# Strand against strand: redesigning a minibinder for a malectin-like domain

The surface covered here is the exposed edge of a β-strand, together with nearby loops that offer mostly greasy side chains. It belongs to a malectin-like domain-containing protein from Brassicaceae, and the binder is a minibinder of 65 residues. Structures and changes in binding alike were computed, not measured in a laboratory.

Target sequence: MAVSPLIKFFCLINAKTAMIPTNASQTLNLDWILNNITAQSYIYMHFAEIQNLEANQIREFNITYNGGLLWYDFFRPSKLSTTIIYNPRAVSSPDGKFNFTFTVTGNSSLPPLINGLEIYSLGFFTA

Starting binder: QLQIIIIFFAYSNGSDEERKRLLREAKKAKKKIAKRFKNSKKKAKLEIKEDDGKLMITLTLDIDF

Predicted complex (target, then binder):
Amino acid sequence: MAVSPLIKFFCLINAKTAMIPTNASQTLNLDWILNNITAQSYIYMHFAEIQNLEANQIREFNITYNGGLLWYDFFRPSKLSTTIIYNPRAVSSPDGKFNFTFTVTGNSSLPPLINGLEIYSLGFFTA
Amino acid sequence: QLQIIIIFFAYSNGSDEERKRLLREAKKAKKKIAKRFKNSKKKAKLEIKEDDGKLMITLTLDIDF
């Protein structure tokens, strides 16, 4: 299945808004659970800077999942365009749970953000 | 079986205009996706949650080929 048209559409509507941690926390968490634990998933995370950064401001964070597995490190969103970070090979979880953590680096003066999330899970039918 | 979960994130600092815009775009997205899969067995759910000034719009599609 081609996912390009949906990604392009959501990039257009997501580039202007983002989820940021409440109370300027240094950590953002996203969790979800798939009913089918055999499902293979492609996860597309959309990132864009939504503010003009001043000279003393840096937004930089690491992305880990499911107990600290590395997804991407030292990421800085761009104001110029949306960056999509995705897994090139399908991922699964033994219990169907996915826990993503976005944690600022020591360089960061701003909290993590994410603008959009697309999850495509393919599994076999189980009666 | 294919499950597509699409989540829109918005930080809404009380701007009614921004919230209205996001809701309009979410409804447009639901229509576009429904048209693309109109000939397939599918279930689609659009959920809108607001918590502490943050708007999260979730579109879930379960598609049976």
């Amino acid at each position: 299945m081609a996912v390009s048209p949906l990604i392009k559409f959501f990039c257009l509507i997501n580039a202007k808004t983002a989820m940021i941690p409440t109370n300027a926390s240094q950590t953002l968490n996203l969790d979800w659970i798939l009913n089918n634990i055999t499902a293979q998933s492609y996860i597309y995370m959309h990132f864009a800077e939504i503010q003009n950064l001043e000279a003393n401001q840096i937004r930089e964070f690491n992305i880990t999942y499911n107990g600290g597995l590395l997804w991407y490190d030292f990421f800085r969103p761009s104001k110029l365009s949306t960056t999509i970070i995705y897994n090139p090979r399908a991922v699964s979880s033994p219990d169907g749970k996915f826990n993503f953590t976005f944690t600022v680096t020591g360089n960061s003066s701003l909290p993590p953000l994410i603008n959009g999330l697309e999850i495509y899970s393919l599994g076999f039918f189980t009666a | 079986q294919l499950q597509i979960i699409i989540i829109f994130f918005a930080y809404s600092n009380g701007s009614d205009e921004e919230r209205k815009r996001l809701l309009r775009e979410a409804k447009k997205a639901k229509k576009k996706i429904a048209k693309r899969f109109k000939n397939s067995k599918k279930k689609a759910k659009l959920e809108i949650k607001e918590d502490d000034g943050k708007l999260m719009i979730t579109l879930t599609l379960d598609i049976d080929f």

The binder's first strand ran beside target residues 117 to 123. The backbones of binder Gln1, Gln3, Ile5 and Ile7 hydrogen-bonded with those of target Gly123, Ser121, Ile119 and Leu117. Binder Phe9, near the strand's end, sat among target Met19, Leu30, Ile114, Asn115, Gly116 and Leu117, while its backbone hydrogen-bonded to Thr17. A helix lay over the target's early loop, and a later strand placed Lys54 near Ile20 and Thr22. Both chains have a Phe9, so each mention says which is meant.

In every round, mutations were made to the incumbent, the best design so far, which at first was the starting binder.

## Round 1: I4P/F8I/F9W

Three mutations fell on the binder's first strand. Ile4 had rested on target Tyr120, Phe8 had met target Phe10, and Phe9 had filled the greasy site described above. The triple mutant was a poorer predicted binder than the incumbent, which stayed unchanged. The model gave no dependable placement for the new side chains. Tryptophan's extra bulk may have suited the Phe9 site badly, but the three effects cannot be separated.

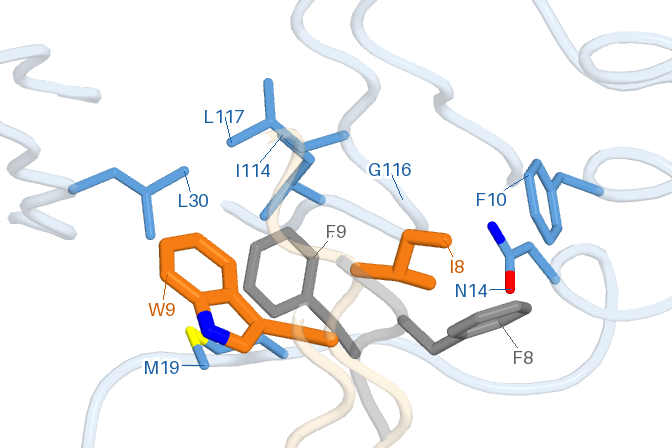
Close-up of F9W and F8I laid onto the earlier pose, with the old side chains gray, the new ones orange and target residues including Phe10, Met19, Leu30 and Leu117 blue. In every panel, a dashed line is a polar contact in that particular model; a bond that most other predictions lack is treated as absent in the text.

## Round 2: L2H/F37Q

Leu2, on the first strand, had only grazed target Ser121 and Leu122. Phe37, in a loop, had no lasting contact with the target. With both mutations, the binder was less likely to bind than the incumbent, by the model, so neither was kept. The new contacts could not be read reliably. Histidine and glutamine are both more polar than the residues they replaced, which may have suited these positions less well.

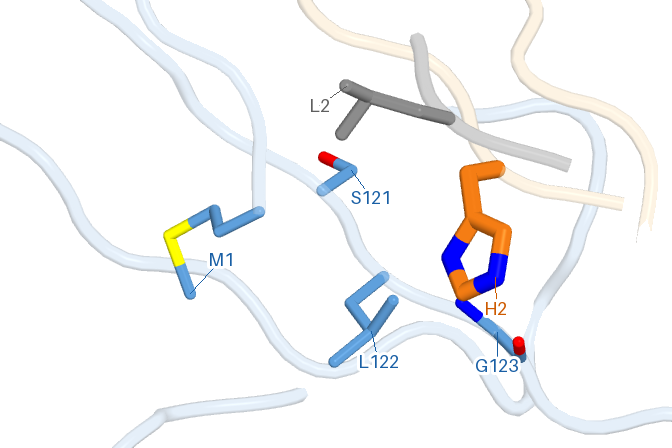
Close-up of L2H, with target Met1, Ser121, Leu122 and Gly123 drawn.

## Round 3: I4Y/A10I

Ile4 again started against target Tyr120, while Ala10, further along the strand, lightly touched Thr17 and Ala18. This pair was predicted to weaken binding, and the incumbent stood. No trustworthy pose showed where Tyr4 or Ile10 went. Both new side chains are larger than the old ones, so crowding is a possible reason.

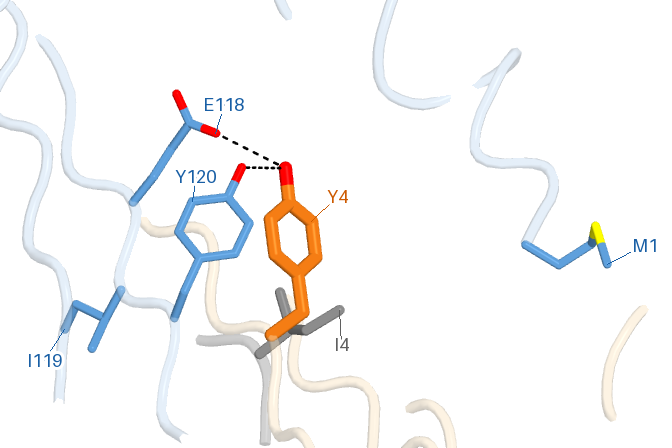
Close-up of I4Y, with target Met1, Glu118, Ile119 and Tyr120 drawn.

## Round 4: I4R/I33M/D64I

Here Ile4's contact with target Tyr120 was tested with a positively charged, longer side chain. On the helix, Ile33 had touched target Leu6; Asp64, on the last strand, had no steady partner on the target. The result was a predicted loss relative to the incumbent, and all three mutations were dropped. The new interface was too uncertain to interpret. A charge at position 4 may have fitted poorly beside greasy neighbors, though the other two changes could have contributed.

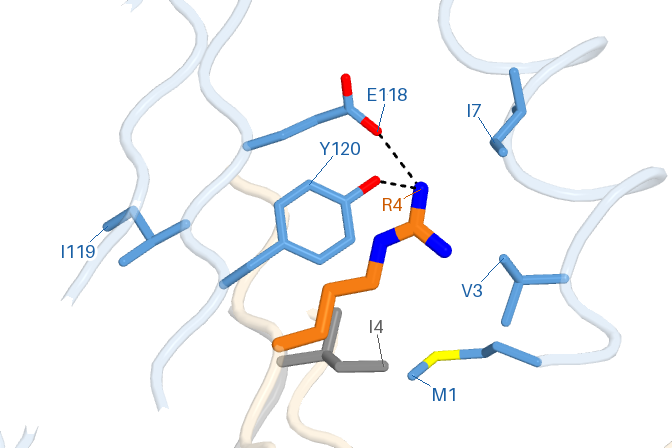
Close-up of I4R, with target residues including Met1, Val3, Glu118 and Tyr120 drawn.

## Round 5: F9V/A10I

Binder Phe9 kept its broad contact with target Met19, Leu30 and residues 114 to 117 before this change, and Ala10 still touched Thr17 and Ala18 lightly. The double mutant was expected to bind more weakly than the incumbent, which was retained. Its contacts could not be assigned with confidence. Valine is much smaller than phenylalanine and may have left the site partly empty, but Ile10 was changed at the same time.

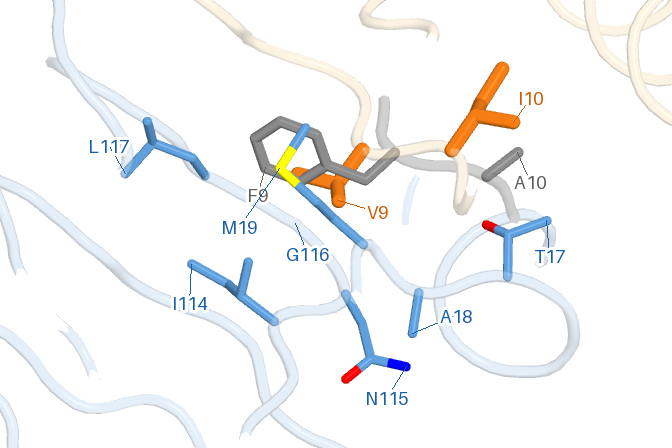
Close-up of F9V and A10I, with target residues including Thr17, Met19, Ile114 and Leu117 drawn.

## Round 6: I6L/F37V

Ile6 had lain against target Glu118, and Phe37 had no steady target contact. Together, the two mutations made a poorer predicted binder, and the incumbent remained the starting design. The new pose was unreliable. Leucine and isoleucine are alike in size and greasiness, so the contacts offer no clear explanation.

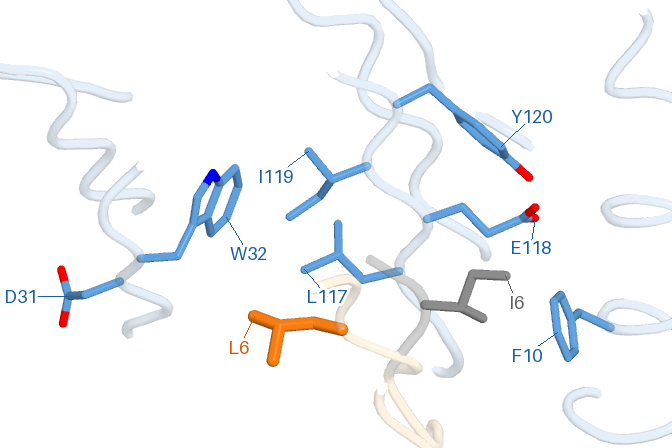
Close-up of I6L laid onto the earlier pose, with target residues including Phe10, Trp32, Glu118 and Tyr120 drawn.

## Round 7: D64Y

This single mutation replaced a negatively charged residue on the last strand with a large aromatic one. Asp64 had no lasting contact with the target. The model predicted a large gain in binding, and D64Y was carried forward into a new incumbent.

Tyr64 itself made no steady target contact either. Instead, the pose shifted: binder Phe9 reached target Ala18, Tyr11 met Ile20, and Arg21 hydrogen-bonded to Thr17. Leu22 lost Thr17 and Ile33 lost Leu6. Because Tyr64 took no direct part, these contacts do not show how it produced the gain.

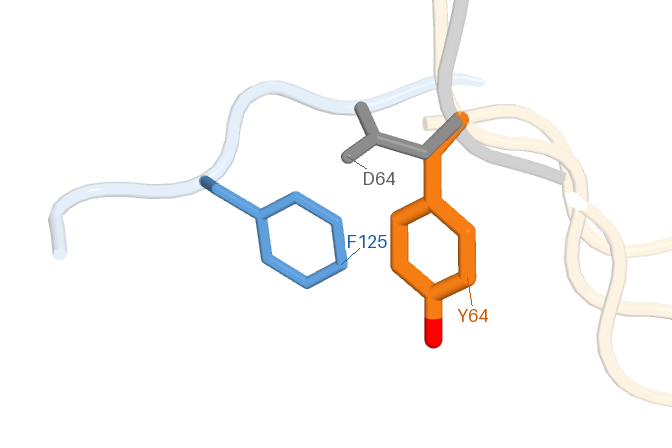
Close-up of D64Y, with target Phe125 drawn.

## Round 8: E18Q/I33W/F65L

In the new incumbent, Glu18 on the helix lay against target Thr17, Ile33 had no steady contact, and Phe65 at the chain's end brushed Leu122. The triple mutant was much less likely to bind, by the model, and the incumbent was kept.

Trp33 did gain target Leu6, but Gln18 only grazed Lys16 and Thr17, and Leu65 had no steady contact. The pose moved as well, costing Ala10's contact with Thr17, Arg21's hydrogen bond to Thr17 and Arg36's contact with target Phe9. Tryptophan's bulk may have pushed the helix out of place, although the other mutations could share the blame.

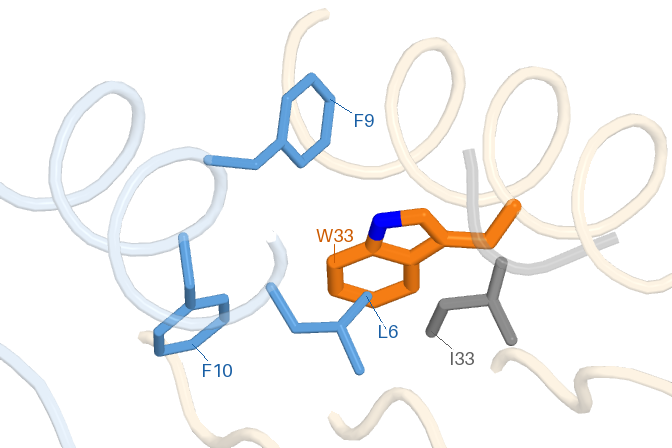
Close-up of I33W, the old binder laid onto the new pose, with target Leu6, Phe9 and Phe10 drawn.

## Round 9: F9E

Only binder Phe9 changed. It had touched target Ala18, Met19, Leu30 and residues 114 to 117, with its backbone hydrogen-bonded to Thr17. Glutamate there was predicted to weaken binding severely, so the incumbent stood. No reliable new contacts emerged. The likely reason is that a negative charge is poorly suited to a mostly greasy site.

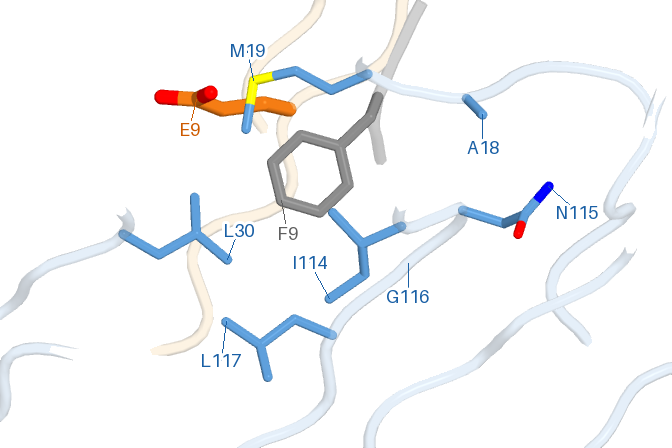
Close-up of F9E laid onto the earlier pose, with target residues including Ala18, Met19, Leu30 and Leu117 drawn.

## Round 10: A34L

Ala34 sat on the helix without a steady target contact. Its lone replacement by leucine brought a large predicted loss, and the incumbent was unchanged.

Leu34 did not contact the target either, but the pose shifted. Binder Phe8 gained target Phe9 and Phe10, and Glu25 gained Phe9. Tyr11 lost Ile20, Arg21 lost its hydrogen bond to Thr17, and Arg36 lost Phe9. The larger side chain may have disturbed how the helix sat.

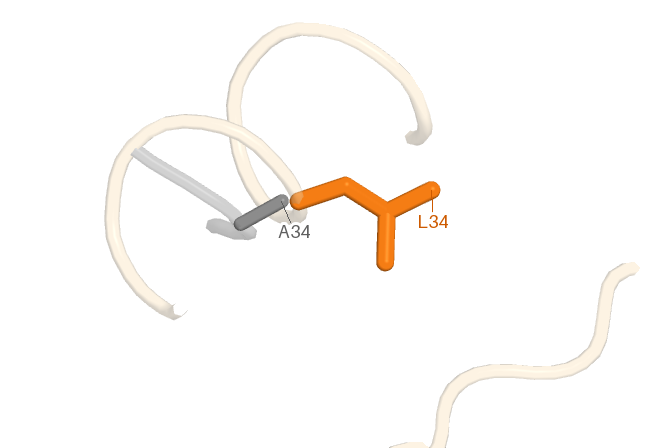
Close-up of A34L, the old binder laid onto the new pose, with no target residue near enough to draw.

## Round 11: A10G/Y11N

Ala10 lay against target Thr17. Next to it, Tyr11 touched Ile20 and its side chain hydrogen-bonded to that residue's backbone. The pair was predicted to bind more tightly than the incumbent, and both mutations were carried forward.

Gly10 now only skimmed Thr17 and Ala18, and Asn11 had no steady target contact. Direct contacts had therefore been lost, not gained, and they do not explain the improvement.

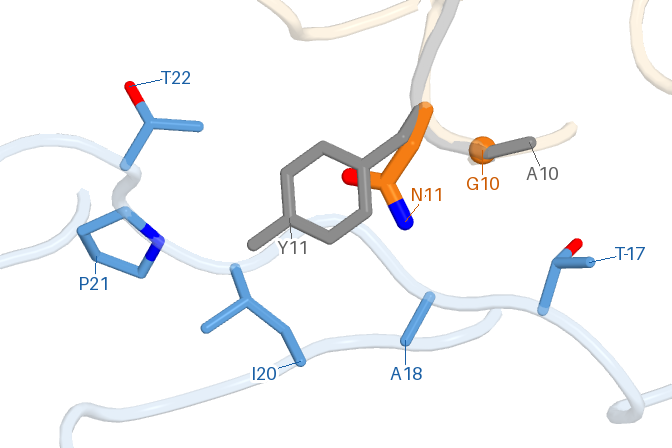
Close-up of Y11N and A10G, with target residues including Thr17, Ala18, Ile20 and Thr22 drawn.

## Round 12: I7Y/A29F

Ile7 paired with target Leu117 through its backbone and also lay against it. Ala29, on the helix, touched Leu12. With both residues enlarged, the design was a far poorer predicted binder than the incumbent, which was kept.

Tyr7 held both of its contacts with Leu117. Phe29 exchanged Leu12 for Leu6, Phe9 and Phe10 of the target, while Lys32 and Ile33 also lost Leu12. The added bulk may have displaced the helix, but the pair leaves the cause open.

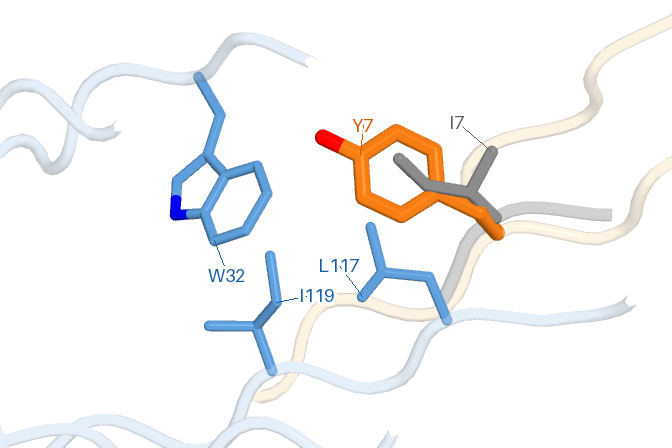
Close-up of I7Y, with target Trp32, Leu117 and Ile119 drawn.

## Round 13: Q3V/I7T/G10Y

Gln3 and Ile7 both paired through their backbones, with target Ser121 and Leu117, and Ile7 also rested on Leu117. Gly10 was only close to Thr17 and Ala18. The trio was predicted to bind much more weakly, leaving the incumbent in place. No credible pose was available. Tyrosine is far larger than glycine and may have crowded position 10, but no one mutation can be singled out.

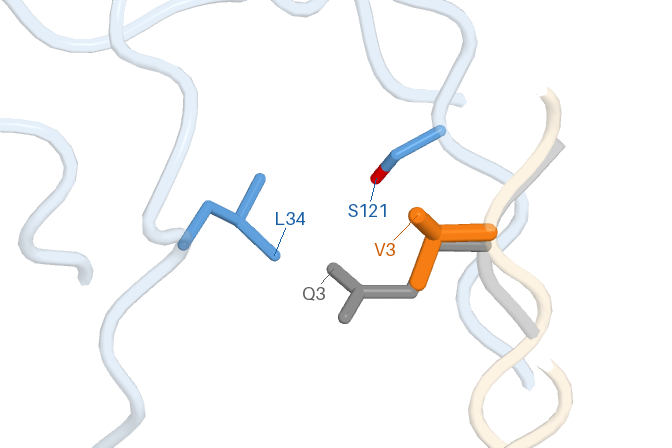
Close-up of Q3V, with target Leu34 and Ser121 drawn.

## Round 14: I6M/F9W/E18A

Ile6 now touched target Leu12, Ile13 and Glu118. Binder Phe9 filled its site from Ala18 to Leu117, and Glu18 lay against Thr17. Changing all three gave a large predicted loss, and none was retained.

Met6 lost Leu12, Ala18 of the binder touched nothing steadily, and Trp9 kept its backbone hydrogen bond and every neighbor except target Ala18. Tryptophan may be too large for an ideal fit, though its contacts were mostly intact and the other changes may have mattered.

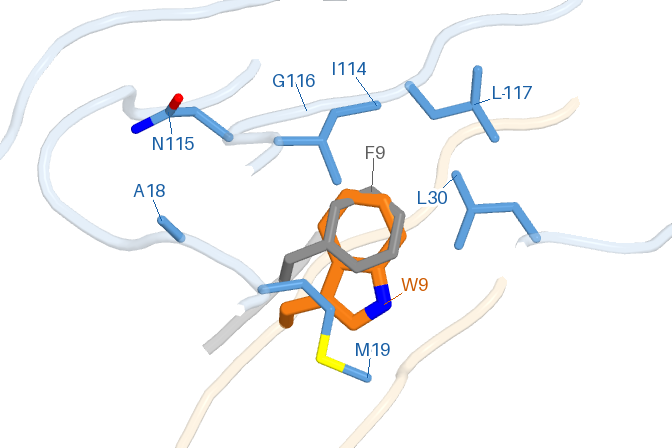
Close-up of F9W, with target residues including Ala18, Met19, Leu30 and Leu117 drawn.

## Round 15: I5T/E18V/T58I

Ile5 paired with target Ile119 through its backbone and lay against it. Glu18 touched Thr17, while Thr58, on the last strand, had no steady target contact. The triple mutant was more likely to bind than the incumbent, by the model, and all three mutations were carried forward.

Thr5 kept both of Ile5's contacts; Val18 and Ile58 made no steady ones. Elsewhere, Leu2 gained Leu122, and Asn11 gained a backbone pairing with Ala18 and a side-chain hydrogen bond to the backbone of Ile20. Binder Phe9 lost Ala18. The added hydrogen bonds may have helped, but which mutation brought them about is unknown.

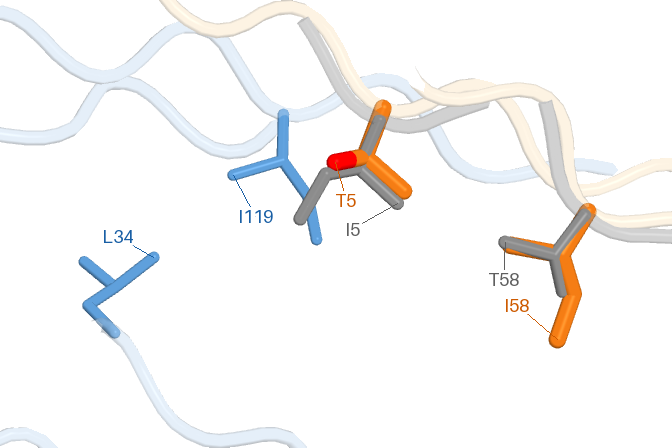
Close-up of I5T and T58I, with target Leu34 and Ile119 drawn.

## Round 16: F9I/K32E

Binder Phe9 still met Met19, Leu30 and residues 114 to 117 of the target, and Lys32 on the helix lay against Leu12. The double mutant was a poorer predicted binder, so the incumbent held.

Ile9 kept the backbone hydrogen bond to Thr17 but touched only Met19 and Gly116. Glu32 still met Leu12. Isoleucine's smaller side chain probably filled the site less fully, although the charge reversal at position 32 may also have counted.

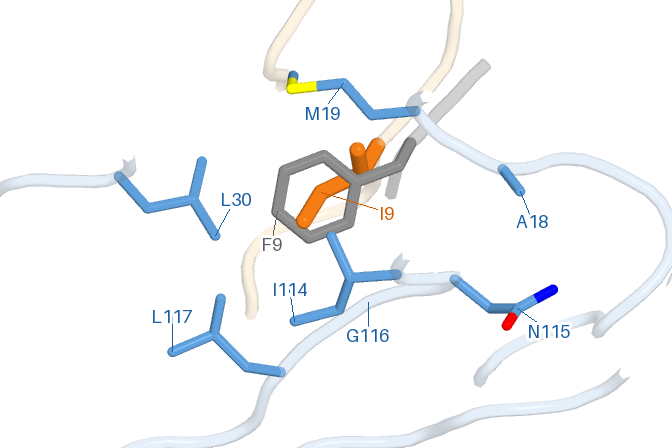
Close-up of F9I, with target residues including Met19, Leu30, Ile114 and Leu117 drawn.

## Round 17: Q1L/M56V

Gln1 paired with target Gly123 through its backbone, while its side chain hydrogen-bonded to the backbone of Phe125 and lay against that residue. Met56, on the last strand, touched Met19. This pair brought a predicted loss, and the incumbent was retained.

Leu1 kept the pairing with Gly123 but lost Phe125, and Val56 only skimmed Met19. Asn11 lost its hydrogen bonds to Ala18 and Ile20, and Leu2 lost Tyr120. Leucine's side chain cannot hydrogen-bond as glutamine's can, a likely part of the loss.

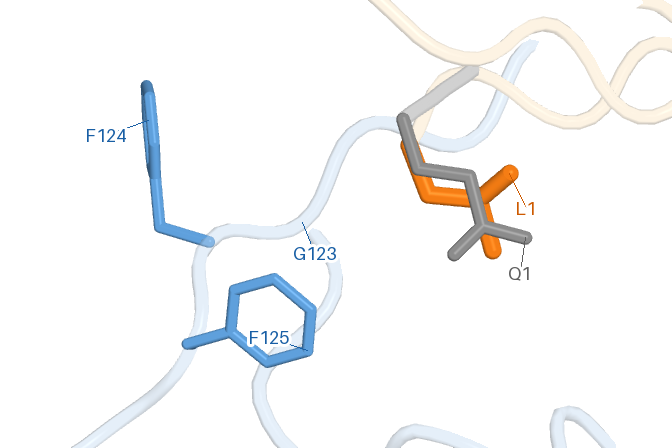
Close-up of Q1L, with target Gly123, Phe124 and Phe125 drawn.

## The final design

The best design was the one from round 15, carrying I5T, A10G, Y11N, E18V, T58I and D64Y. It was a far better predicted binder than the starting design.

Final binder: QLQITIIFFGNSNGSDEVRKRLLREAKKAKKKIAKRFKNSKKKAKLEIKEDDGKLMIILTLDIYF

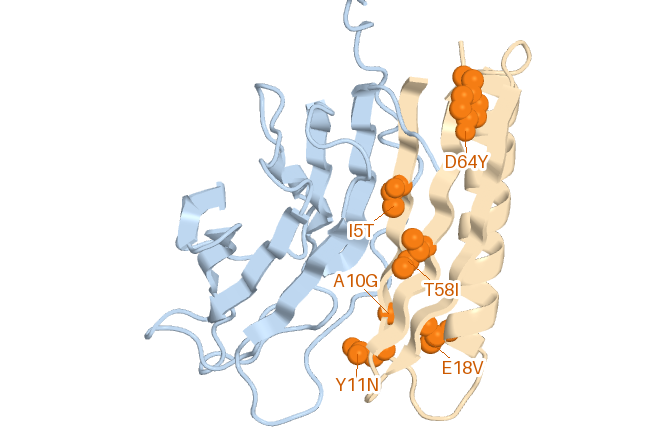
The whole final complex, with the target pale blue, the binder pale orange and the side chains that differ from the start shown as orange spheres.

## What this target wants from a binder

The predictions favor a first strand that pairs along target residues 117 to 123. Position 9 calls for phenylalanine: glutamate alone was severely harmful, and valine, isoleucine and tryptophan all appeared in losing combinations. A large, uncharged aromatic side chain seems to suit this site, but tryptophan may exceed its best size.

Isoleucine is the safer choice at positions 4, 6 and 7, since every tested replacement came in a losing set. Position 5 can accept threonine, which kept the contacts with target Ile119. At position 1, glutamine offers both backbone pairing and a side-chain hydrogen bond. Glycine at 10 and asparagine at 11 are favored as a pair, and larger residues at 10 fared poorly in company with other changes.

Away from the direct contacts, tyrosine at 64 has the clearest support, because it was tested alone. Alanine at 34 should stay small, and bulk at 29 or 33 calls for caution. Valine at 18 and isoleucine at 58 came as part of a winning set, so their separate value remains unknown. Above all, the predictions advise against placing a charge in the greasy site around binder Phe9.